Mutating a nanobody against a putative Seg-like homing endonuclease

Target, a putative Seg-like homing endonuclease: MYYYTYKITNKVNGHFYIGAHKTSNLNDGYMGSGTALKHAIKKYGADKFEKQILKFHDSQEEMYEHEKELVNADLVLNKKSYNIKLGGHGGFDYVNATNSKEFILE

Starting nanobody, numbered sequentially along the chain: QVQLQESGGGLVQAGGSLRLSCAASGRTSSILIFGWFRQAPGTEREFVAAIVWDDGETYYADSVKGRFTISIDKAKNTVYLQMNSLKPEDTAVYYCAAKSLDEDGRLYLYWGQGTQVTVSS

Predicted structure:
């Protein structure tokens, strides 16, 4: 199981998204989950976006702590950031299956 | 394209309460998140609270948790900051901010002009 924090950059304008991903397959094609990021990818085209892995972590907790550090309120209210929500949601070990808003939007 | 207007600031004694309002006008349908920031003289602007427009999820700075509450009235395009148990260190100019995404995928950050909150000991 791989745990990593990442940055996705819109090469056209330098706008960006920071997130975290848990996967057993590093080649799963994952390009983020944020609603604003997805709208931007649809509008600009996926070929305009680049993903950079920032750090691999030994656990889900370490990954979400790093996401929490990076995706703070200053980042969320930064004009170049596609992030809308603070990082570290999974750091409380809650199953997010009942959060139908995020599930439906995906 | 979005205008923000704060109100509700003033002078209050320590332990008191104030409610700030921020009315949004213009292209408000593109707003994703509202935030409150504050700045005391000689300091950098600091985050206070934020609320996600769509689902109402809220975030608070540790220094205000349990004392301040952010909320929205979508019908009035207005965000509120209820400030309870005020302390002298809460003295600052409070700014409303909004981040939006337009139909062309462009991000914008808008700021209000600020409202003064003064908490006397």
């Amino acid at each position: 199981m791989y745990y990593y924090t990442y940055k996705i950059t819109n090469k056209v304008n330098g706008h960006f998204y920071i997130g975290a991903h848990k996967t057993s397959n590093l080649n799963d094609g994952y390009m983020g989950s944020g609603t604003a990021l997805k709208h931007a990818i649809k509008k600009y085209g996926a070929d305009k976006f680049e993903k950079q892995i920032l750090k691999f972590h030994d656990s889900q907790e370490e990954m979400y702590e790093h996401e929490k550090e990076l995706v703070n309120a200053d980042l969320v209210l930064n004009k170049k950031s596609y992030n809308i929500k603070l990082g570290g949601h999974g750091g409380f070990d809650y199953v997010n299956a009942t959060n139908s808003k995020e599930f439906i939007l995906e | 394209q979005v205008q923000l207007q704060e109100s509700g600031g003033g002078l209050v004694q320590a332990g008191g309460s104030l409610r700030l309002s921020c009315a949004a006008s213009g292209r408000t349908s593109s707003i994703l998140i509202f935030g409150w920031f504050r700045q005391a003289p000689g300091t950098e602007r600091e985050f206070v609270a934020a609320i996600v427009w769509d689902d109402g999820e809220t975030y608070y700075a540790d220094s205000v948790k349990g004392r301040f509450t952010i909320s929205i009235d979508k019908a009035k395009n207005t965000v509120y900051l209820q400030m309870n148990s005020l302390k002298p260190e809460d003295t600052a100019v409070y700014y409303c901010a909004a981040k939006s995404l337009d139909e062309d995928g462009r991000l914008y950050l808008y700021w209000g002009q600020g409202t003064q909150v003064t908490v006397s000991s």

All structures and outcomes here are computed predictions that only experiments could confirm.

1. The first variant changed nanobody tyrosine 59 to histidine in CDR2, where the tyrosine lay against target Lys85 and Leu86. It ranked worse than the starting design, which remained the reference. No reliable binding pose emerged; perhaps the smaller, more polar ring covered those residues less well.

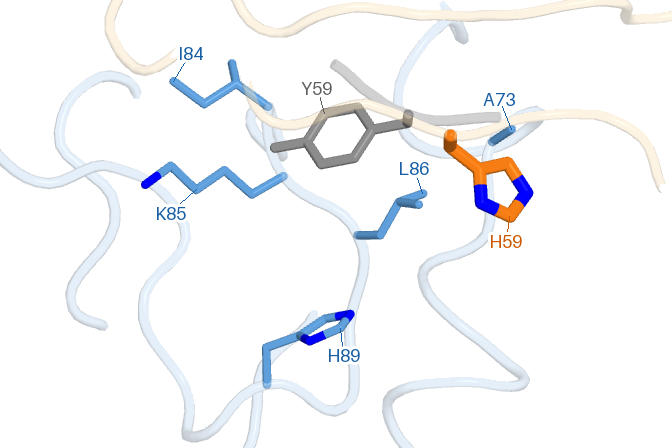
Tyrosine 59 to histidine near target Lys85 and Leu86, with the old side chain gray, the new one orange and target residues blue. Here and below, any dashes link polar atoms that lie close in one sampled model; the text follows the consensus of the predictions, so the two can differ.

2. Leucine 101, a CDR3 residue resting on the target's helical Ala36, went to phenylalanine. The variant was inferior by the score and could not be placed with confidence. A rigid ring may fit poorly against this helix.

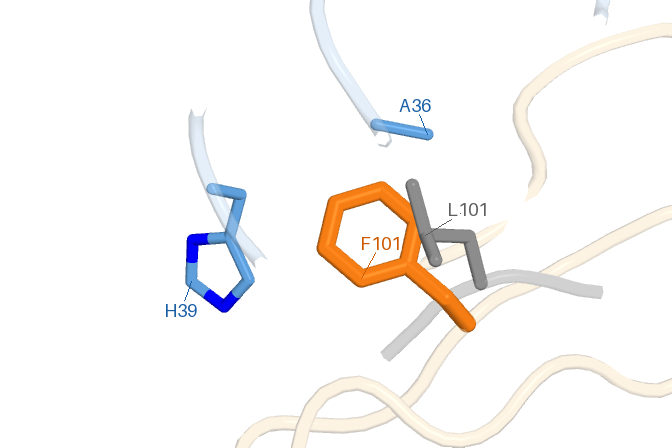
Leucine 101 to phenylalanine, with target Ala36 and His39.

3. Next came leucine 107 to serine, also in CDR3. The leucine nestled among target His15, Lys79, Lys80, Ser81 and Tyr82. This ranked far worse, with no dependable pose. Serine probably left much of that niche empty.

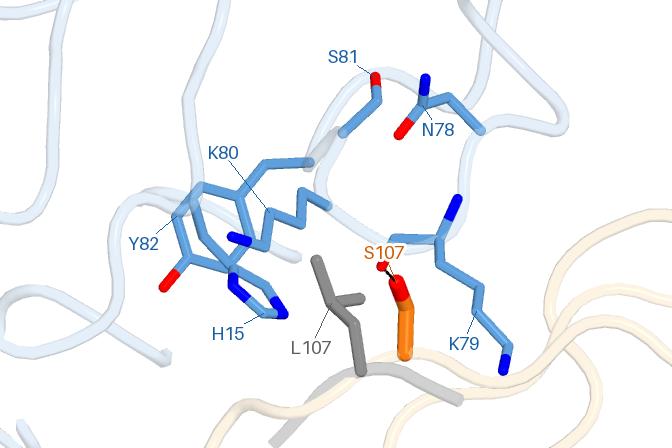
Leucine 107 to serine, with target His15 and Lys79 through Tyr82.

4. Leucine 107 to asparagine altered the same contact with target His15 and the Lys79 loop. It ranked worse, and its placement was uncertain. Asparagine is close to leucine in size, so nonpolar character seemed to matter as well as volume.

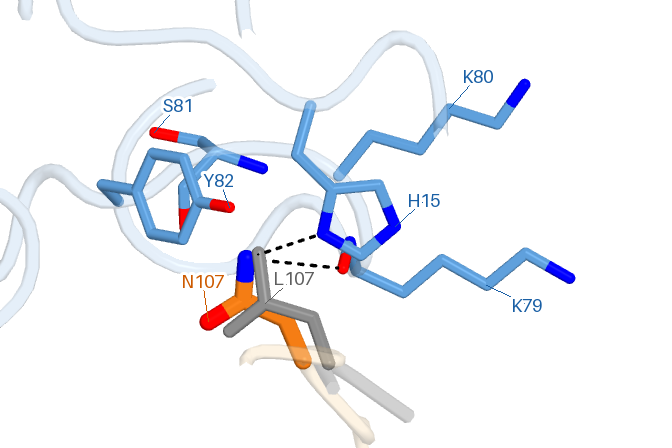
Leucine 107 to asparagine beside target His15, Lys80 and Tyr82.

5. Leucine 107 to tyrosine put an aromatic side chain where leucine met target His15 and Lys79 through Tyr82. By the score it was far inferior, again without a trustworthy pose. Together, the three replacements suggested a niche suited to a medium-sized aliphatic residue.

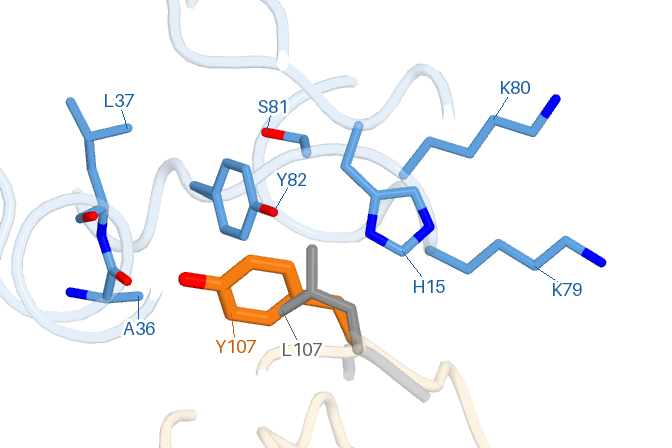
Leucine 107 to tyrosine, overlaid on the reference pose near target His15, Lys79 and Tyr82.

6. Tyrosine 59 to glutamate replaced the ring against target Lys85 and Leu86 with an acid. The variant ranked worse, and no pose was convincing. Glutamate can pair with lysine, but nanobody Asp55 and Glu57 already formed salt bridges with Lys85, so another charge probably could not repay the lost packing.

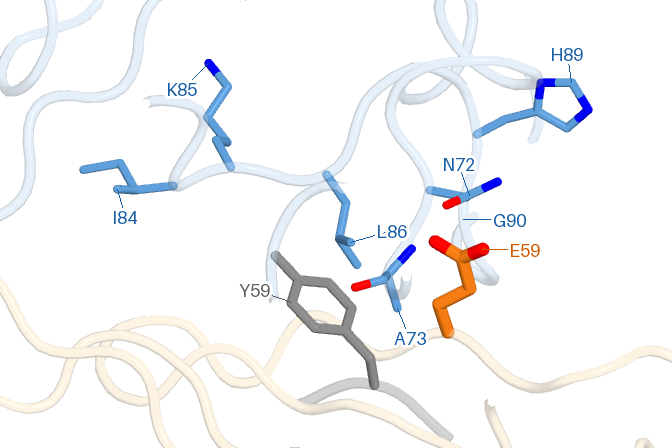
Tyrosine 59 to glutamate near target Lys85 and Leu86.

7. Leucine 101 to methionine changed the CDR3 contact with target Ala36. It ranked better and became the reference. Met101 kept Ala36 and also reached target His39 and Tyr82. Its flexible, unbranched chain could presumably follow a surface that neither leucine nor phenylalanine matched as well.

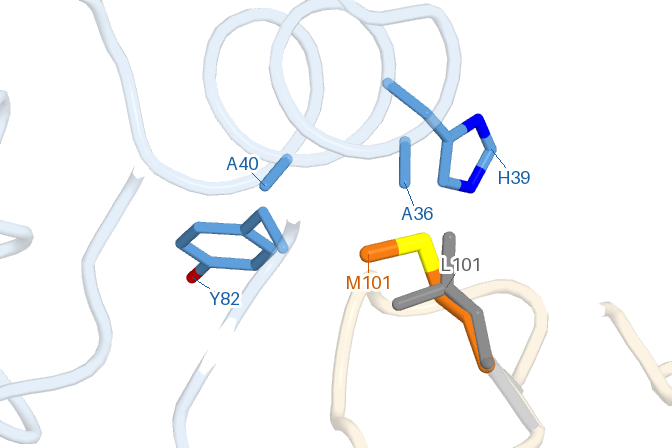
Leucine 101 to methionine, with target Ala36, His39 and Tyr82.

8. On the Met101 background, tyrosine 59 went to leucine. In this reference the tyrosine packed against target Lys85 and Leu86 and also hydrogen-bonded to the Leu86 backbone. The result was inferior by the score. The nanobody shifted, and Leu59 retained only the Leu86 packing, suggesting that hydrophobicity alone was insufficient.

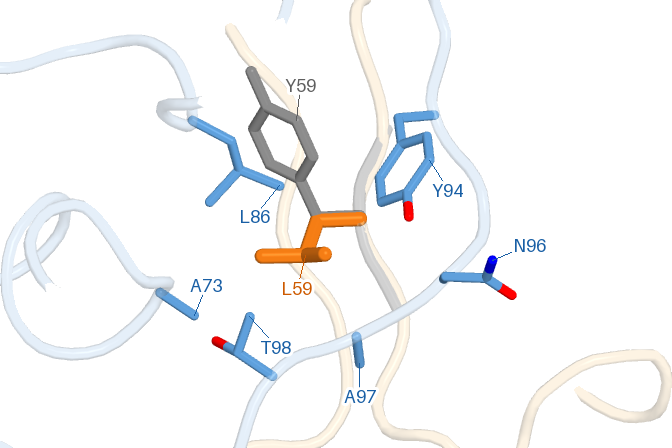
Tyrosine 59 to leucine near target Ala73 and Leu86, with the old nanobody overlaid on the new pose.

9. Glycine 105 to alanine added a methyl group in CDR3, where glycine only grazed target His39, Ala40, Lys43, Tyr44 and Tyr82. The ranking was essentially unchanged, so the mutation was not kept. Ala105 packed against Ala40, Lys43 and Tyr44. Nanobody Asp104 gained a salt bridge to Lys43, while the backbone of nanobody Glu103 lost its hydrogen bond to that lysine. These changes may have cancelled out.

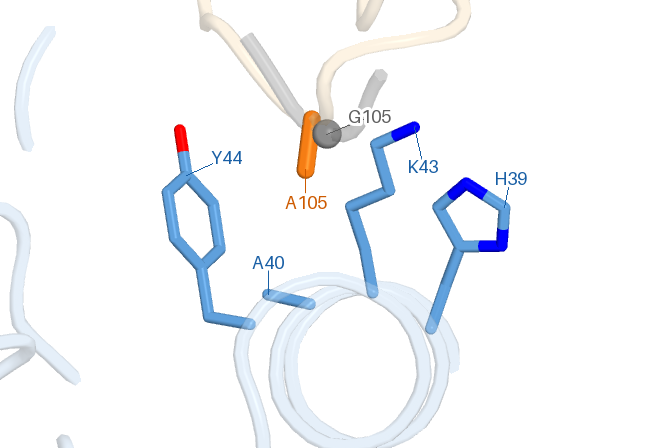
Glycine 105 to alanine, facing target Ala40, Lys43 and Tyr44.

10. Tyrosine 59 to asparagine put a short amide in place of the residue covering target Lys85 and Leu86. It ranked far worse. Asn59 touched Leu86 but lost the Lys85 contact and the backbone hydrogen bond, probably for lack of reach. Elsewhere, nanobody Lys99 gained packing against target Leu77, and nanobody Asp104 paired with target Lys43. The contacts did not explain why the drop was so large.

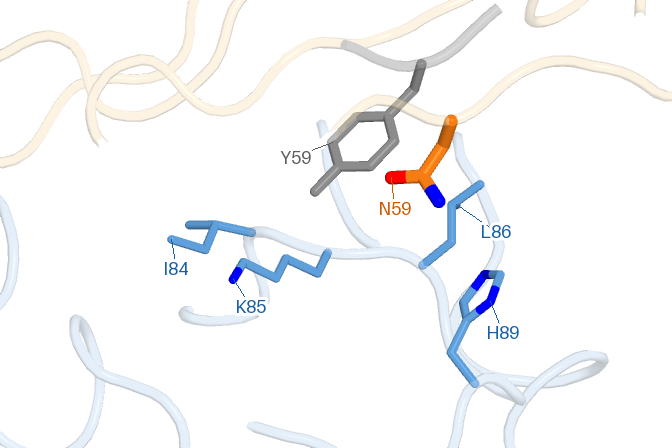
Tyrosine 59 to asparagine, with target Ile84, Lys85 and Leu86.

11. Lysine 99 in CDR3, which hydrogen-bonded to the backbone of target Val76, Ser81 and Asn83, went to leucine. This variant was far inferior by the score and had no credible pose. A lysine ammonium group can donate to several carbonyl oxygens at once, and leucine likely left them without a partner.

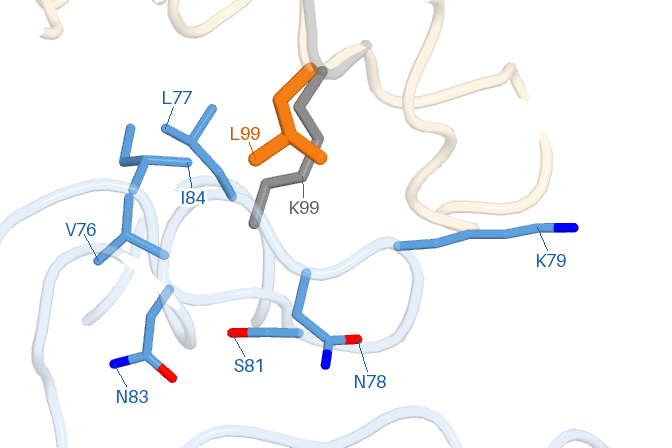
Lysine 99 to leucine, overlaid on the reference pose near target Val76, Ser81 and Asn83.

12. Tyrosine 59 to tryptophan enlarged the ring at target Lys85 and Leu86. It ranked worse. Trp59 packed against target Val76 and Leu86, without the Lys85 contact or the hydrogen bond. Nanobody Met101 picked up target Ala40, while nanobody Leu107 lost target Lys79. Extra aromatic surface apparently could not substitute for tyrosine's shape and hydroxyl.

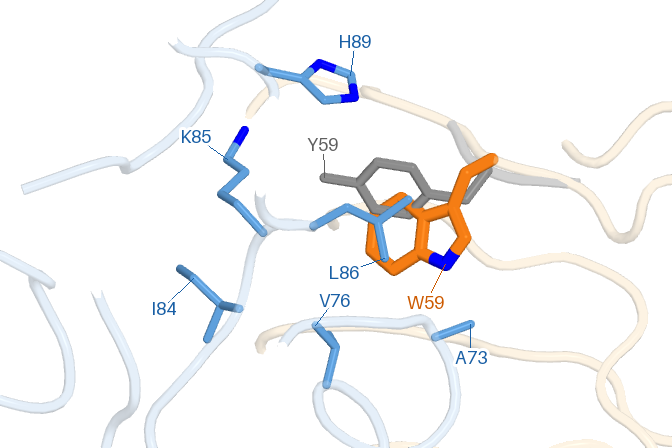
Tyrosine 59 to tryptophan, with target Val76, Lys85 and Leu86.

13. In CDR1, leucine 32 to aspartate changed a residue lying against target Ile84. The variant ranked far worse, and its binding pose was unresolved. Pressing a carboxylate against a hydrocarbon side chain costs it hydration, which could explain the loss.

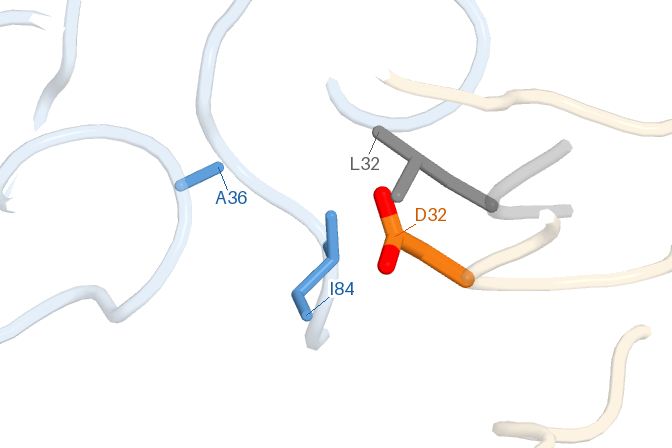
Leucine 32 to aspartate near target Ala36 and Ile84.

14. Tyrosine 59 to serine kept a hydroxyl but removed the ring that met target Lys85 and Leu86. By the score it was inferior. Ser59 touched only Leu86 and made no hydrogen bond to it, and the nanobody's Glu103 backbone lost its bond to target Lys43. The hydroxyl probably needed the ring to position it.

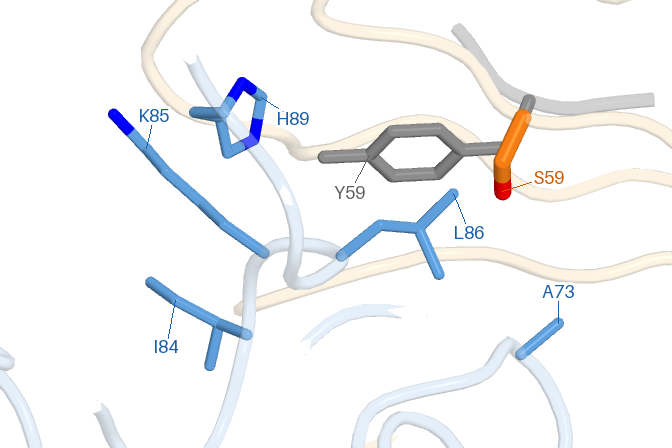
Tyrosine 59 to serine near target Lys85 and Leu86.

15. Isoleucine 33 in CDR1, which contacted target Leu77 in the reference, went to tyrosine. This ranked far worse and gave no reliable pose. The larger ring may have crowded the interface or disturbed the nanobody's own loops.

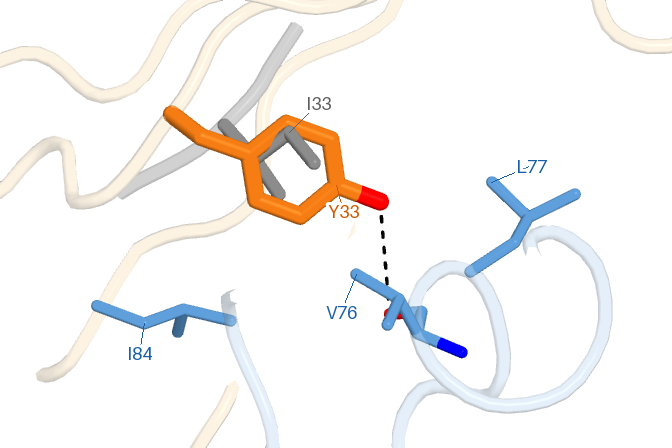
Isoleucine 33 to tyrosine, with target Val76, Leu77 and Ile84.

16. Arginine 106 to tyrosine changed a CDR3 residue that merely brushed target Tyr44. The variant was far superior by the score and became the reference. Tyr106 packed against target Asn13 and His15, although neighboring Leu107 lost target Lys79. The ring probably turned an underused position into a useful contact, and removing a positive charge near this lysine-rich surface may also have helped.

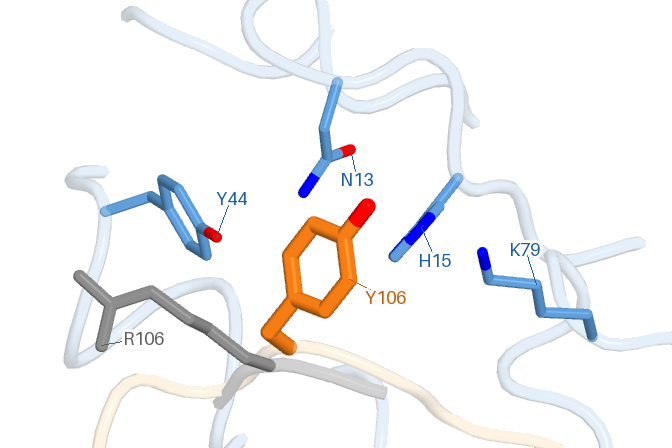
Arginine 106 to tyrosine, with target Asn13, His15, Tyr44 and Lys79.

17. With Met101 and Tyr106 in place, aspartate 104 went to glutamate in CDR3. The aspartate had only marginal contact with target Lys43 and Tyr44. The variant ranked about level with the reference and was not kept. Glu104 was just as peripheral, so the extra length apparently added nothing.

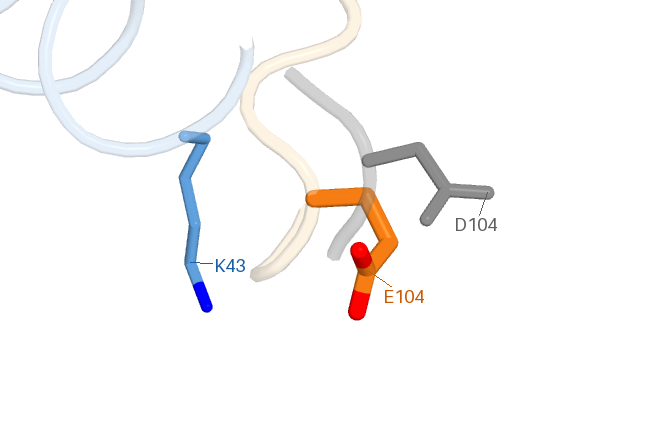
Aspartate 104 to glutamate beside target Lys43.

The best design carried leucine 101 to methionine and arginine 106 to tyrosine. It ranked far better than the start and had a confidently predicted interface.

Final sequence: QVQLQESGGGLVQAGGSLRLSCAASGRTSSILIFGWFRQAPGTEREFVAAIVWDDGETYYADSVKGRFTISIDKAKNTVYLQMNSLKPEDTAVYYCAAKSMDEDGYLYLYWGQGTQVTVSS

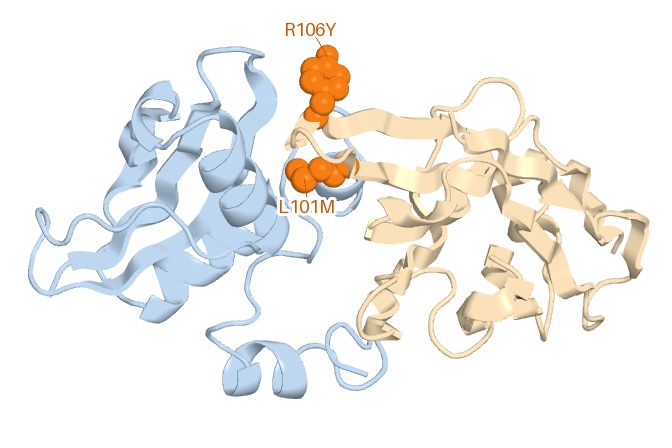
The final complex, with the target pale blue, the nanobody pale orange and the mutated side chains as orange spheres.

For this target, the predictions favor a CDR3 with lysine at 99 to bond to the backbone of target Val76, Ser81 and Asn83, and a flexible methionine at 101 against target Ala36, His39 and Tyr82. They also favor tyrosine at 106 against target Asn13 and His15, and leucine at 107 among target His15 and Lys80 through Tyr82. Nanobody positions 104 and 105 seemed indifferent to the small changes tried.

Outside CDR3, the models favor nonpolar Leu32 on target Ile84, a compact Ile33, and Tyr59 on target Lys85 and Leu86, where it outranked every replacement tried. Other modelled contacts were never tested by mutation: nanobody Asp55 and Glu57 paired with target Lys85, the Glu103 backbone bonded to target Lys43, and framework Phe37 and Phe47 joined CDR3 Leu109 around target Leu77.

The predictions argue against a charge at nanobody position 32, a nonpolar residue at 99, small polar residues at 107, and bulky rings at 33, 101 or 107.